User: What chemical problem does this site on the MmcQ/YjbR family DNA-binding protein from Bacteroidales pose for a nanobody?

Target: MNIEEYRDYCVGLKGAEECFPFGGDTLVYKVLGKMFTYAGLEPRDGRFIANMKCDTEWSAELMERYSGITFGYHSDKKYWITVELESDVPDELIRRLISHSIDEVVKKMPKKAQRLYREM

Starting nanobody: QVQLQESGGGLVQPGGSLRLSCAASGRTSGTYSASWFRQAPGKEREFVAVAGGRDGLTFYADSVQGRFTVSRDDAKNTVYLQMNSLKPEDTAVYYCAIILERSRGTYQYYWGQGTQVTVSS

Folding the sequences together gives this model.
């Protein structure tokens, strides 16, 4: 998955708002006002990376299996992973991880917001 | 295809009230969620409120909870934002948005042009 495919997938997700809060060089996606994934638009050392929330047990398994998945460097490290785009991580798994991140963000919201999101 | 037009913005004193409207036209068939966002000068756009289309659920950002009420009149295809106890920090351009499923599993926001709200003494 390249950065343009990442963007195309994220922008089409239910309730996803695309944002550029850092002067336009970072893509940020929010659901009901909460960030669920972000990625830099300029590569560092030829790499694009995306960050997203992931269940702690699943993230531990993923980091053992994929060199393209590491701990997140920003925000709350406990629940964020860094996924290297165009790496050993399959495209379908990246799609699953992005969608999973929405679920992880939504489940921490009040029950009313969770029900509203399901019915959107 | 879908067109949204906000109205009701203006200048108001702190503690005052305004009611914003968002008229939707075009292909809005079926149930949709309607949202309000706002953007102050030099800041990123932020979520304000959402009215769900199915069961009338609403959800608000913490900064406006208890002061703002989102509602909808489906017969008029219009969404409202009643803003009470307005503060200077509520000054922003307010946008309405609806989310529609474009194809199976793929969604898109449709945005209005925005209406200016200014809270100043």

Reply: The site mixes charged side chains, hydrophobic patches and glycine-bearing stretches of accessible backbone, so a binder must reconcile charge with close packing. Structures here are computed, and each binding outcome is a model's estimate, not a measurement. Numbering is sequential along each chain.

User: What does p.Arg54Glu do to the starting nanobody?

Reply: The mutant is expected to be a much weaker binder. Arg54, in CDR2, only grazes the target's Glu119, and with glutamate the model finds no reliable pose. Repulsion between the acids may contribute. The starting sequence remains the working design.

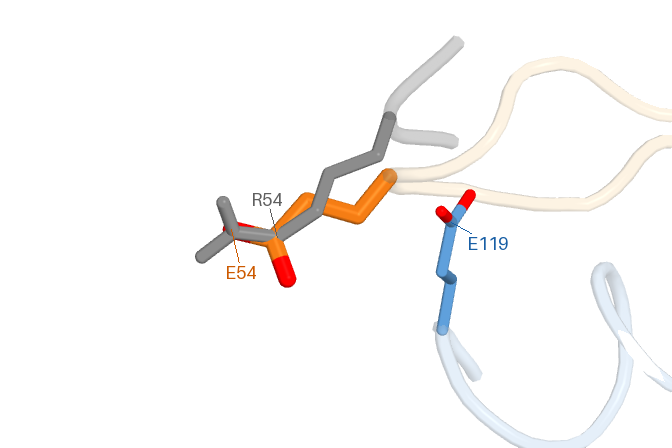
The p.Arg54Glu change near target Glu119, with the old side chain gray, the new one orange and target residues blue. Here and below, any dashes link polar atoms that lie close in one sampled model; a bond that most other predictions lack is treated as absent in the text.

User: And p.Tyr107Arg?

Reply: Much weaker binding is expected. In CDR3, Tyr107 makes a backbone-to-backbone hydrogen bond with target Gly12 and rests against Leu13 and Lys14. Arginine yields no dependable complex, perhaps because the ring's packing holds that backbone in place.

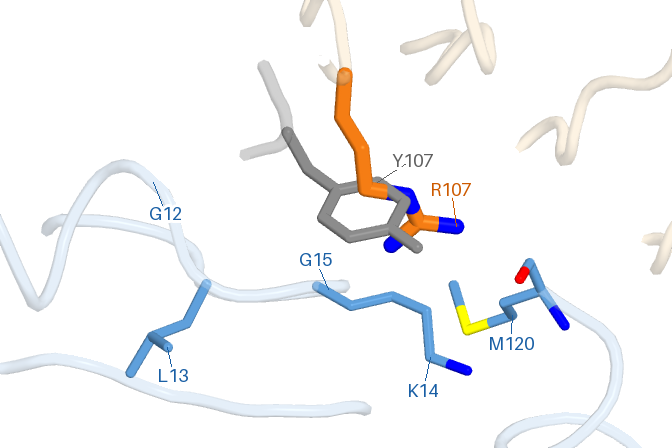
The p.Tyr107Arg change beside target Gly12, Leu13 and Lys14.

User: How does p.Asp55Tyr fare?

Reply: It is expected to bind far more weakly. Asp55 in CDR2 lies near the target's like-charged Glu119, so removing its charge looks helpful, yet tyrosine leaves the placement uncertain. The contacts do not explain this.

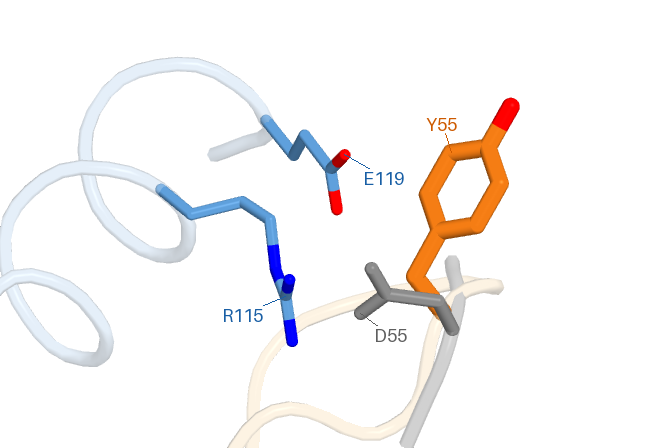
The p.Asp55Tyr change near target Arg115 and Glu119.

User: What about p.Leu57Glu + p.Ile99Tyr?

Reply: This pair is expected to make a much weaker binder. CDR2 position 57 trades packing against target Arg115 and Leu116 for a salt bridge to Arg115. In CDR3, Tyr99 keeps isoleucine's contact with target Gly15, hydrogen-bonds to its backbone and reaches Lys14 and Met120. However, the binder's Tyr107 loses its hydrogen bond and packing, which may outweigh those gains.

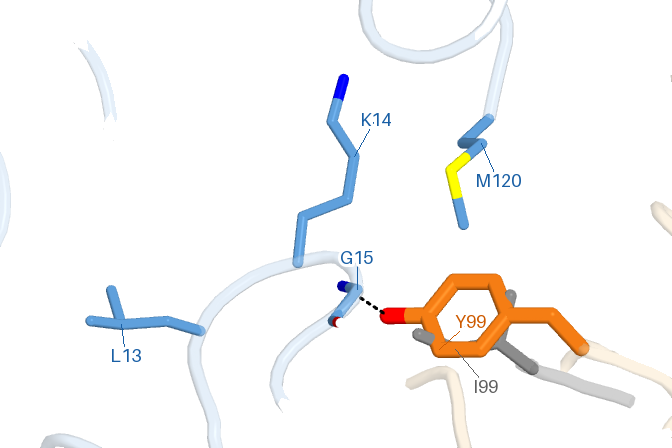
The p.Ile99Tyr change among target Leu13, Lys14, Gly15 and Met120.

User: And p.Thr106Glu + p.Tyr107His?

Reply: The expectation is a far weaker binder, with no trustworthy pose. Thr106 in CDR3 only brushes target Gly12, while Tyr107 lies along Gly12 to Lys14. The smaller ring or the added acid could be responsible.

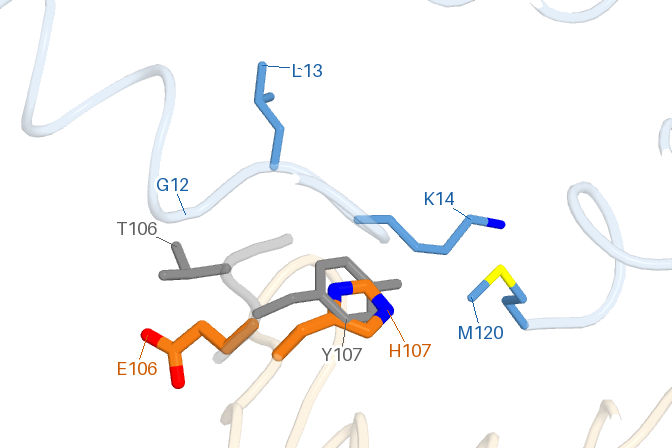
The p.Thr106Glu + p.Tyr107His changes near target Gly12, Leu13 and Lys14.

User: What does p.Thr106Arg do?

Reply: This mutant is expected to be a stronger binder and becomes the working design. Where threonine hardly meets the target, arginine packs against Gly12, forms a salt bridge with Asp8 and hydrogen-bonds to Asp8's backbone. Its length and positive charge appear to suit this acidic spot on a helix. The binder's framework Arg45 also gains a hydrogen bond to the backbone of target Glu18.

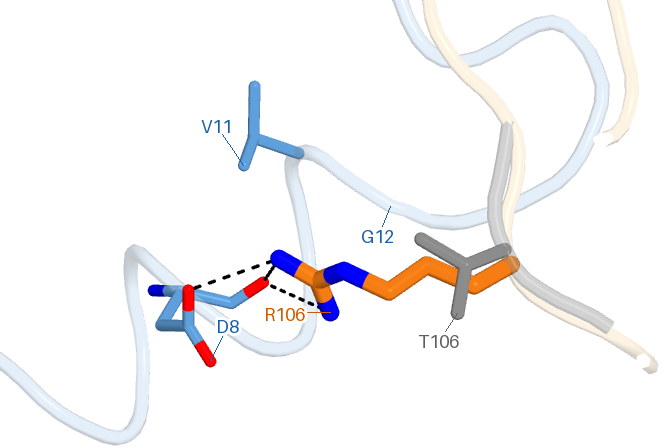
The p.Thr106Arg change beside target Asp8, Val11 and Gly12.

User: How about p.Arg54Phe?

Reply: Binding is expected to be much weaker than the working design's, and no convincing pose emerges. Arginine's faint contact with target Glu119 hardly explains this, though a wholly nonpolar ring may be unwelcome beside an acid.

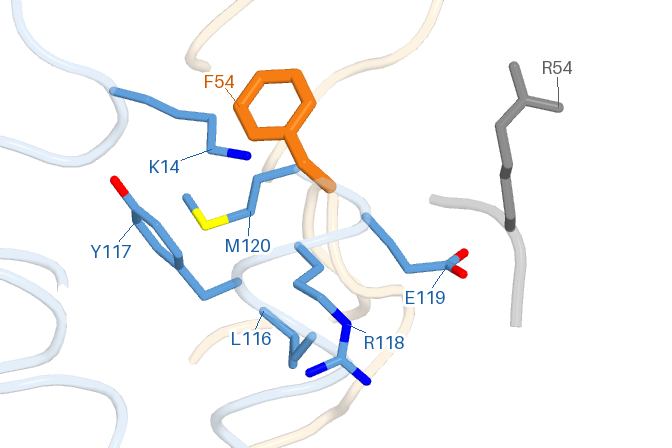
The p.Arg54Phe change near target Leu116, Glu119 and Met120.

User: And p.Gly53Pro + p.Tyr107Trp?

Reply: Together they are expected to give a stronger binder, and both enter the working design. Gly53 in CDR2 has no lasting contact, whereas proline nestles against target Glu119 and Met120. Trp107 preserves tyrosine's contacts and also reaches Met120. The binder's Asp55 no longer sits near Glu119, while its Thr58 loses a backbone hydrogen bond to target Lys112. Fuller packing may explain the gain, but neither change can be credited alone.

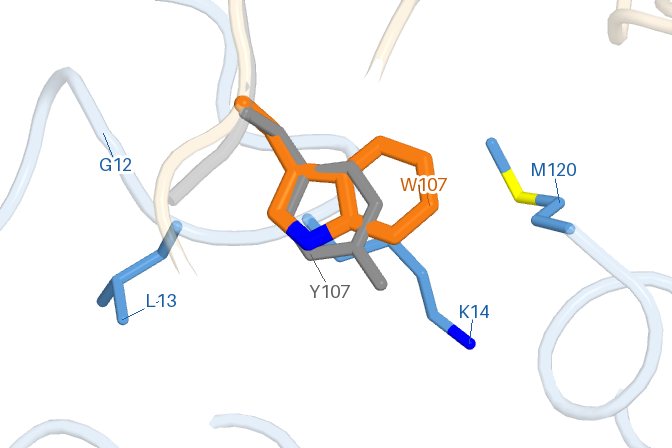
The p.Tyr107Trp change beside target Gly12, Leu13, Lys14 and Met120.

User: What about p.Val50Ser + p.Tyr109Glu?

Reply: A much weaker binder is expected, and the model cannot place it reliably. Val50 in CDR2 touches target Leu116, and Tyr109 in CDR3 covers Gly15, Ala16 and Glu17. Both replacements sacrifice hydrophobic surface, and glutamate could also repel Glu17.

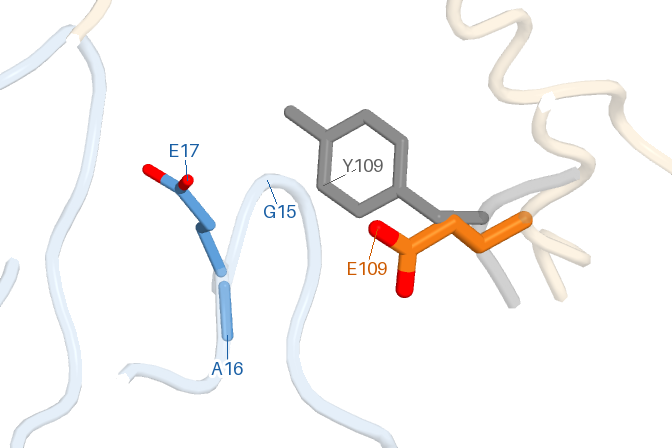
The p.Tyr109Glu change near target Gly15, Ala16 and Glu17.

User: How does p.Thr31Arg fare?

Reply: It is expected to bind about as well as the working design and is not kept. Thr31 in CDR1 has no persistent contact, while arginine forms a salt bridge with target Glu119 and hydrogen-bonds to its backbone. The binder's Ile99 loses contact with target Lys14. Exposed salt bridges compete with water, which may limit the benefit.

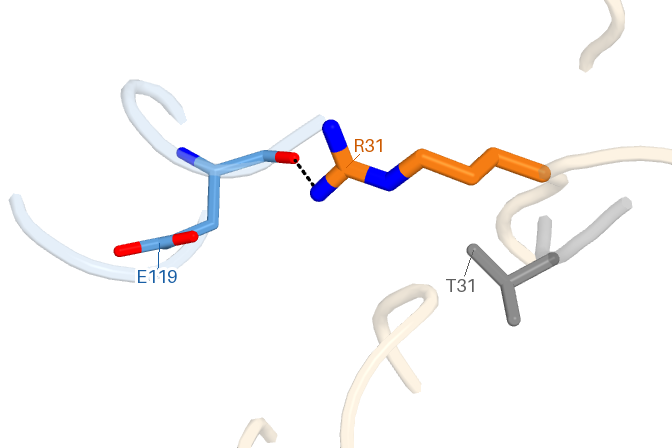
The p.Thr31Arg change near target Glu119.

User: And p.Trp107Arg + p.Tyr109Arg?

Reply: These are expected to weaken binding greatly. The aromatic residues cover the target from Gly12 to Glu17, and with arginines no credible pose remains. Arginine at 107 is already unfavorable alone in the starting design, so this says little about 109.

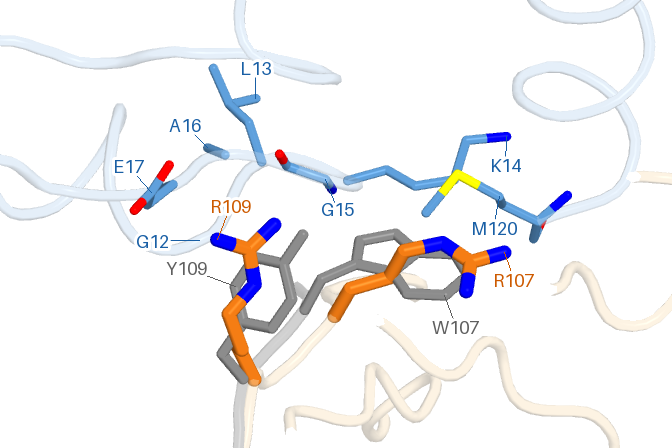
The p.Trp107Arg + p.Tyr109Arg changes along target Gly12 to Glu17 and Met120.

User: What does p.Tyr109Met do?

Reply: Stronger binding is expected, and the change joins the working design. Methionine keeps tyrosine's contact with target Glu17 but gives up Gly15 and Ala16. The binder's Ile99 shifts from target Lys14 to Met120, and its Phe59 leaves Leu32. A flexible, nonpolar side chain may let CDR3 settle better, though the contacts offer no clear explanation.

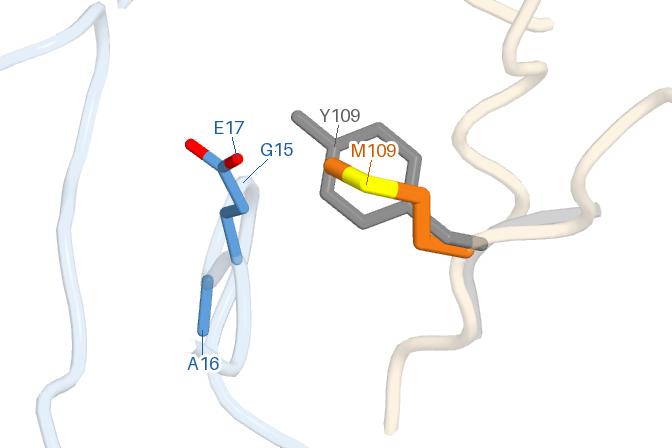
The p.Tyr109Met change beside target Gly15, Ala16 and Glu17.

User: How about p.Val50Gly + p.Pro53Tyr?

Reply: This mutant is expected to be a weaker binder. Gly50 scarcely reaches target Leu116, which valine packs against, and Tyr53 does not maintain proline's contacts with Glu119 and Met120. The binder's Ser33 also loses Met120. Looser packing against this end of the target is the likely cost.

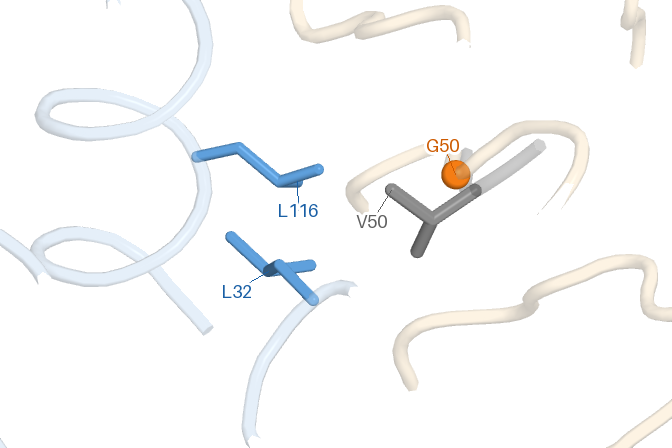
The p.Val50Gly change near target Leu32 and Leu116.

User: And p.Arg54His?

Reply: Essentially unchanged binding is expected, so arginine stays. In the current working design, Arg54 forms a salt bridge with target Glu119, whereas histidine simply packs against it. The bridge therefore seems dispensable. Unlike glutamate and phenylalanine, tried in earlier backgrounds, both residues can donate side-chain hydrogen bonds, which may suit this spot.

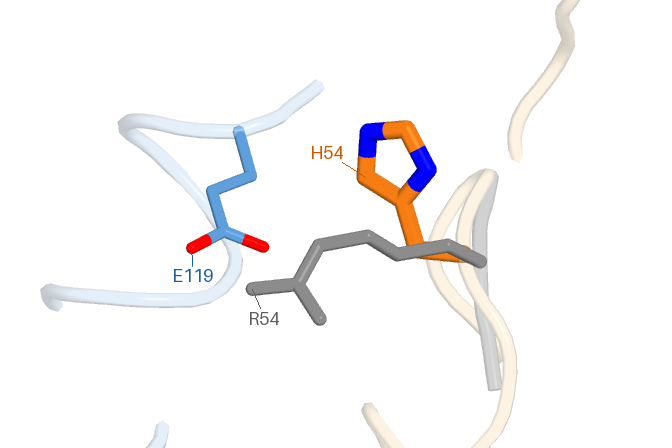
The p.Arg54His change beside target Glu119.

User: What about p.Trp107Gln?

Reply: The result is expected to be a far weaker binder. Glutamine retains the backbone bond to target Gly12 and the Lys14 contact, and adds a hydrogen bond to Gly15's backbone, but loses Leu13. The binder's Ile99 also parts from Gly15 and Met120, and its Glu44 from Pro21. Hydrogen bonding apparently cannot replace a large aromatic ring here.

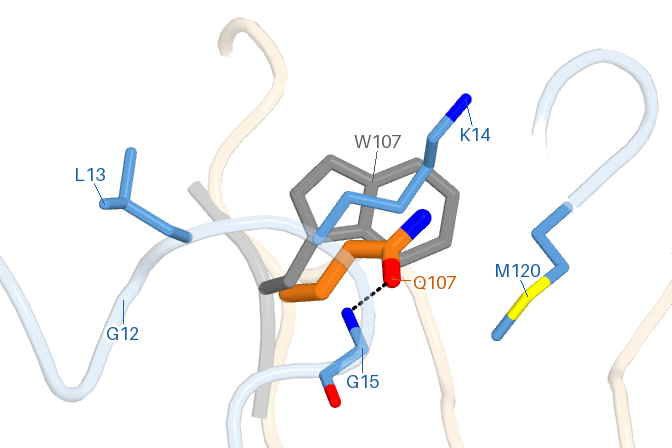
The p.Trp107Gln change near target Gly12, Leu13, Lys14 and Gly15.

User: And p.Leu57Met?

Reply: This is expected to be an equally strong binder, more or less, and leucine stays. Leu57 now touches target Arg115 and Glu119, while methionine touches Leu116 and Glu119. The binder's Val50 gains target Leu32, but Pro53 loses Glu119 and Met120, so the packing seems merely redistributed.

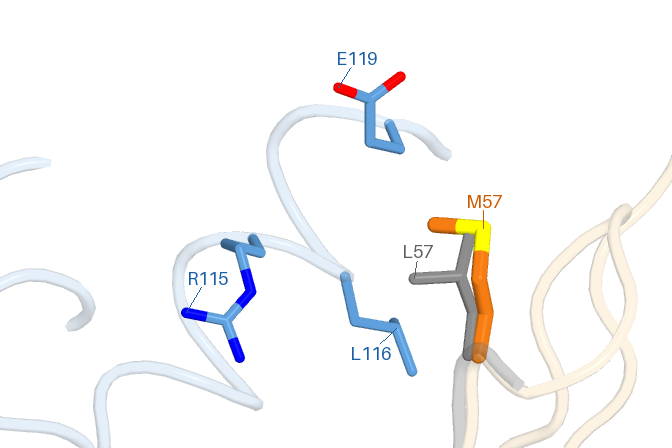
The p.Leu57Met change among target Arg115, Leu116 and Glu119.

User: Which design comes out best overall?

Reply: The one carrying p.Gly53Pro + p.Thr106Arg + p.Tyr107Trp + p.Tyr109Met. It is expected to be a much stronger binder than the starting nanobody, and its interface is predicted with confidence.

Final nanobody: QVQLQESGGGLVQPGGSLRLSCAASGRTSGTYSASWFRQAPGKEREFVAVAGPRDGLTFYADSVQGRFTVSRDDAKNTVYLQMNSLKPEDTAVYYCAIILERSRGRWQMYWGQGTQVTVSS

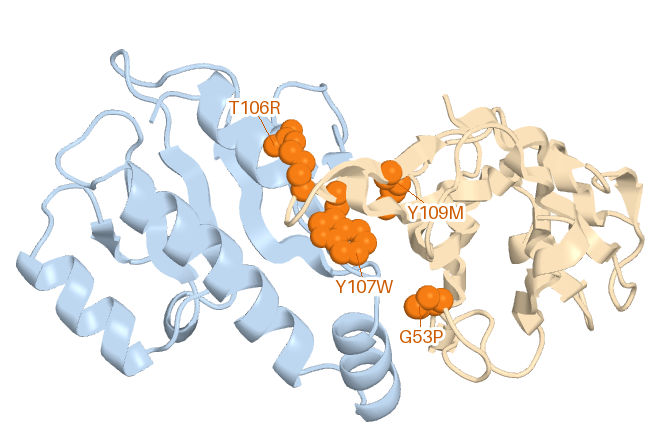
The whole final complex, with the target pale blue, the binder pale orange and side chains differing from the start as orange spheres.

User: What does this target want from a binder?

Reply: In CDR3, the predictions favor a large aromatic at 107 along target Gly12 to Lys14, arginine at 106 facing Asp8, and methionine at 109 against Glu17, with Ile99 touching Gly15 and Met120.

In CDR2, they favor compact nonpolar residues, Val50 against target Leu116 and Pro53 against Glu119 and Met120, though both are judged only through paired changes. Position 54 accepts arginine or histidine, and 57 leucine or methionine. The framework also contributes modelled contacts, with Phe37, Arg45 and Trp111 around target Glu17 and Phe47 on Leu32 and Gly33.

The predictions argue against arginine or glutamine at 107, glutamate or phenylalanine at 54, and tyrosine at 55. They also caution against giving up snug packing for an extra salt bridge or hydrogen bond.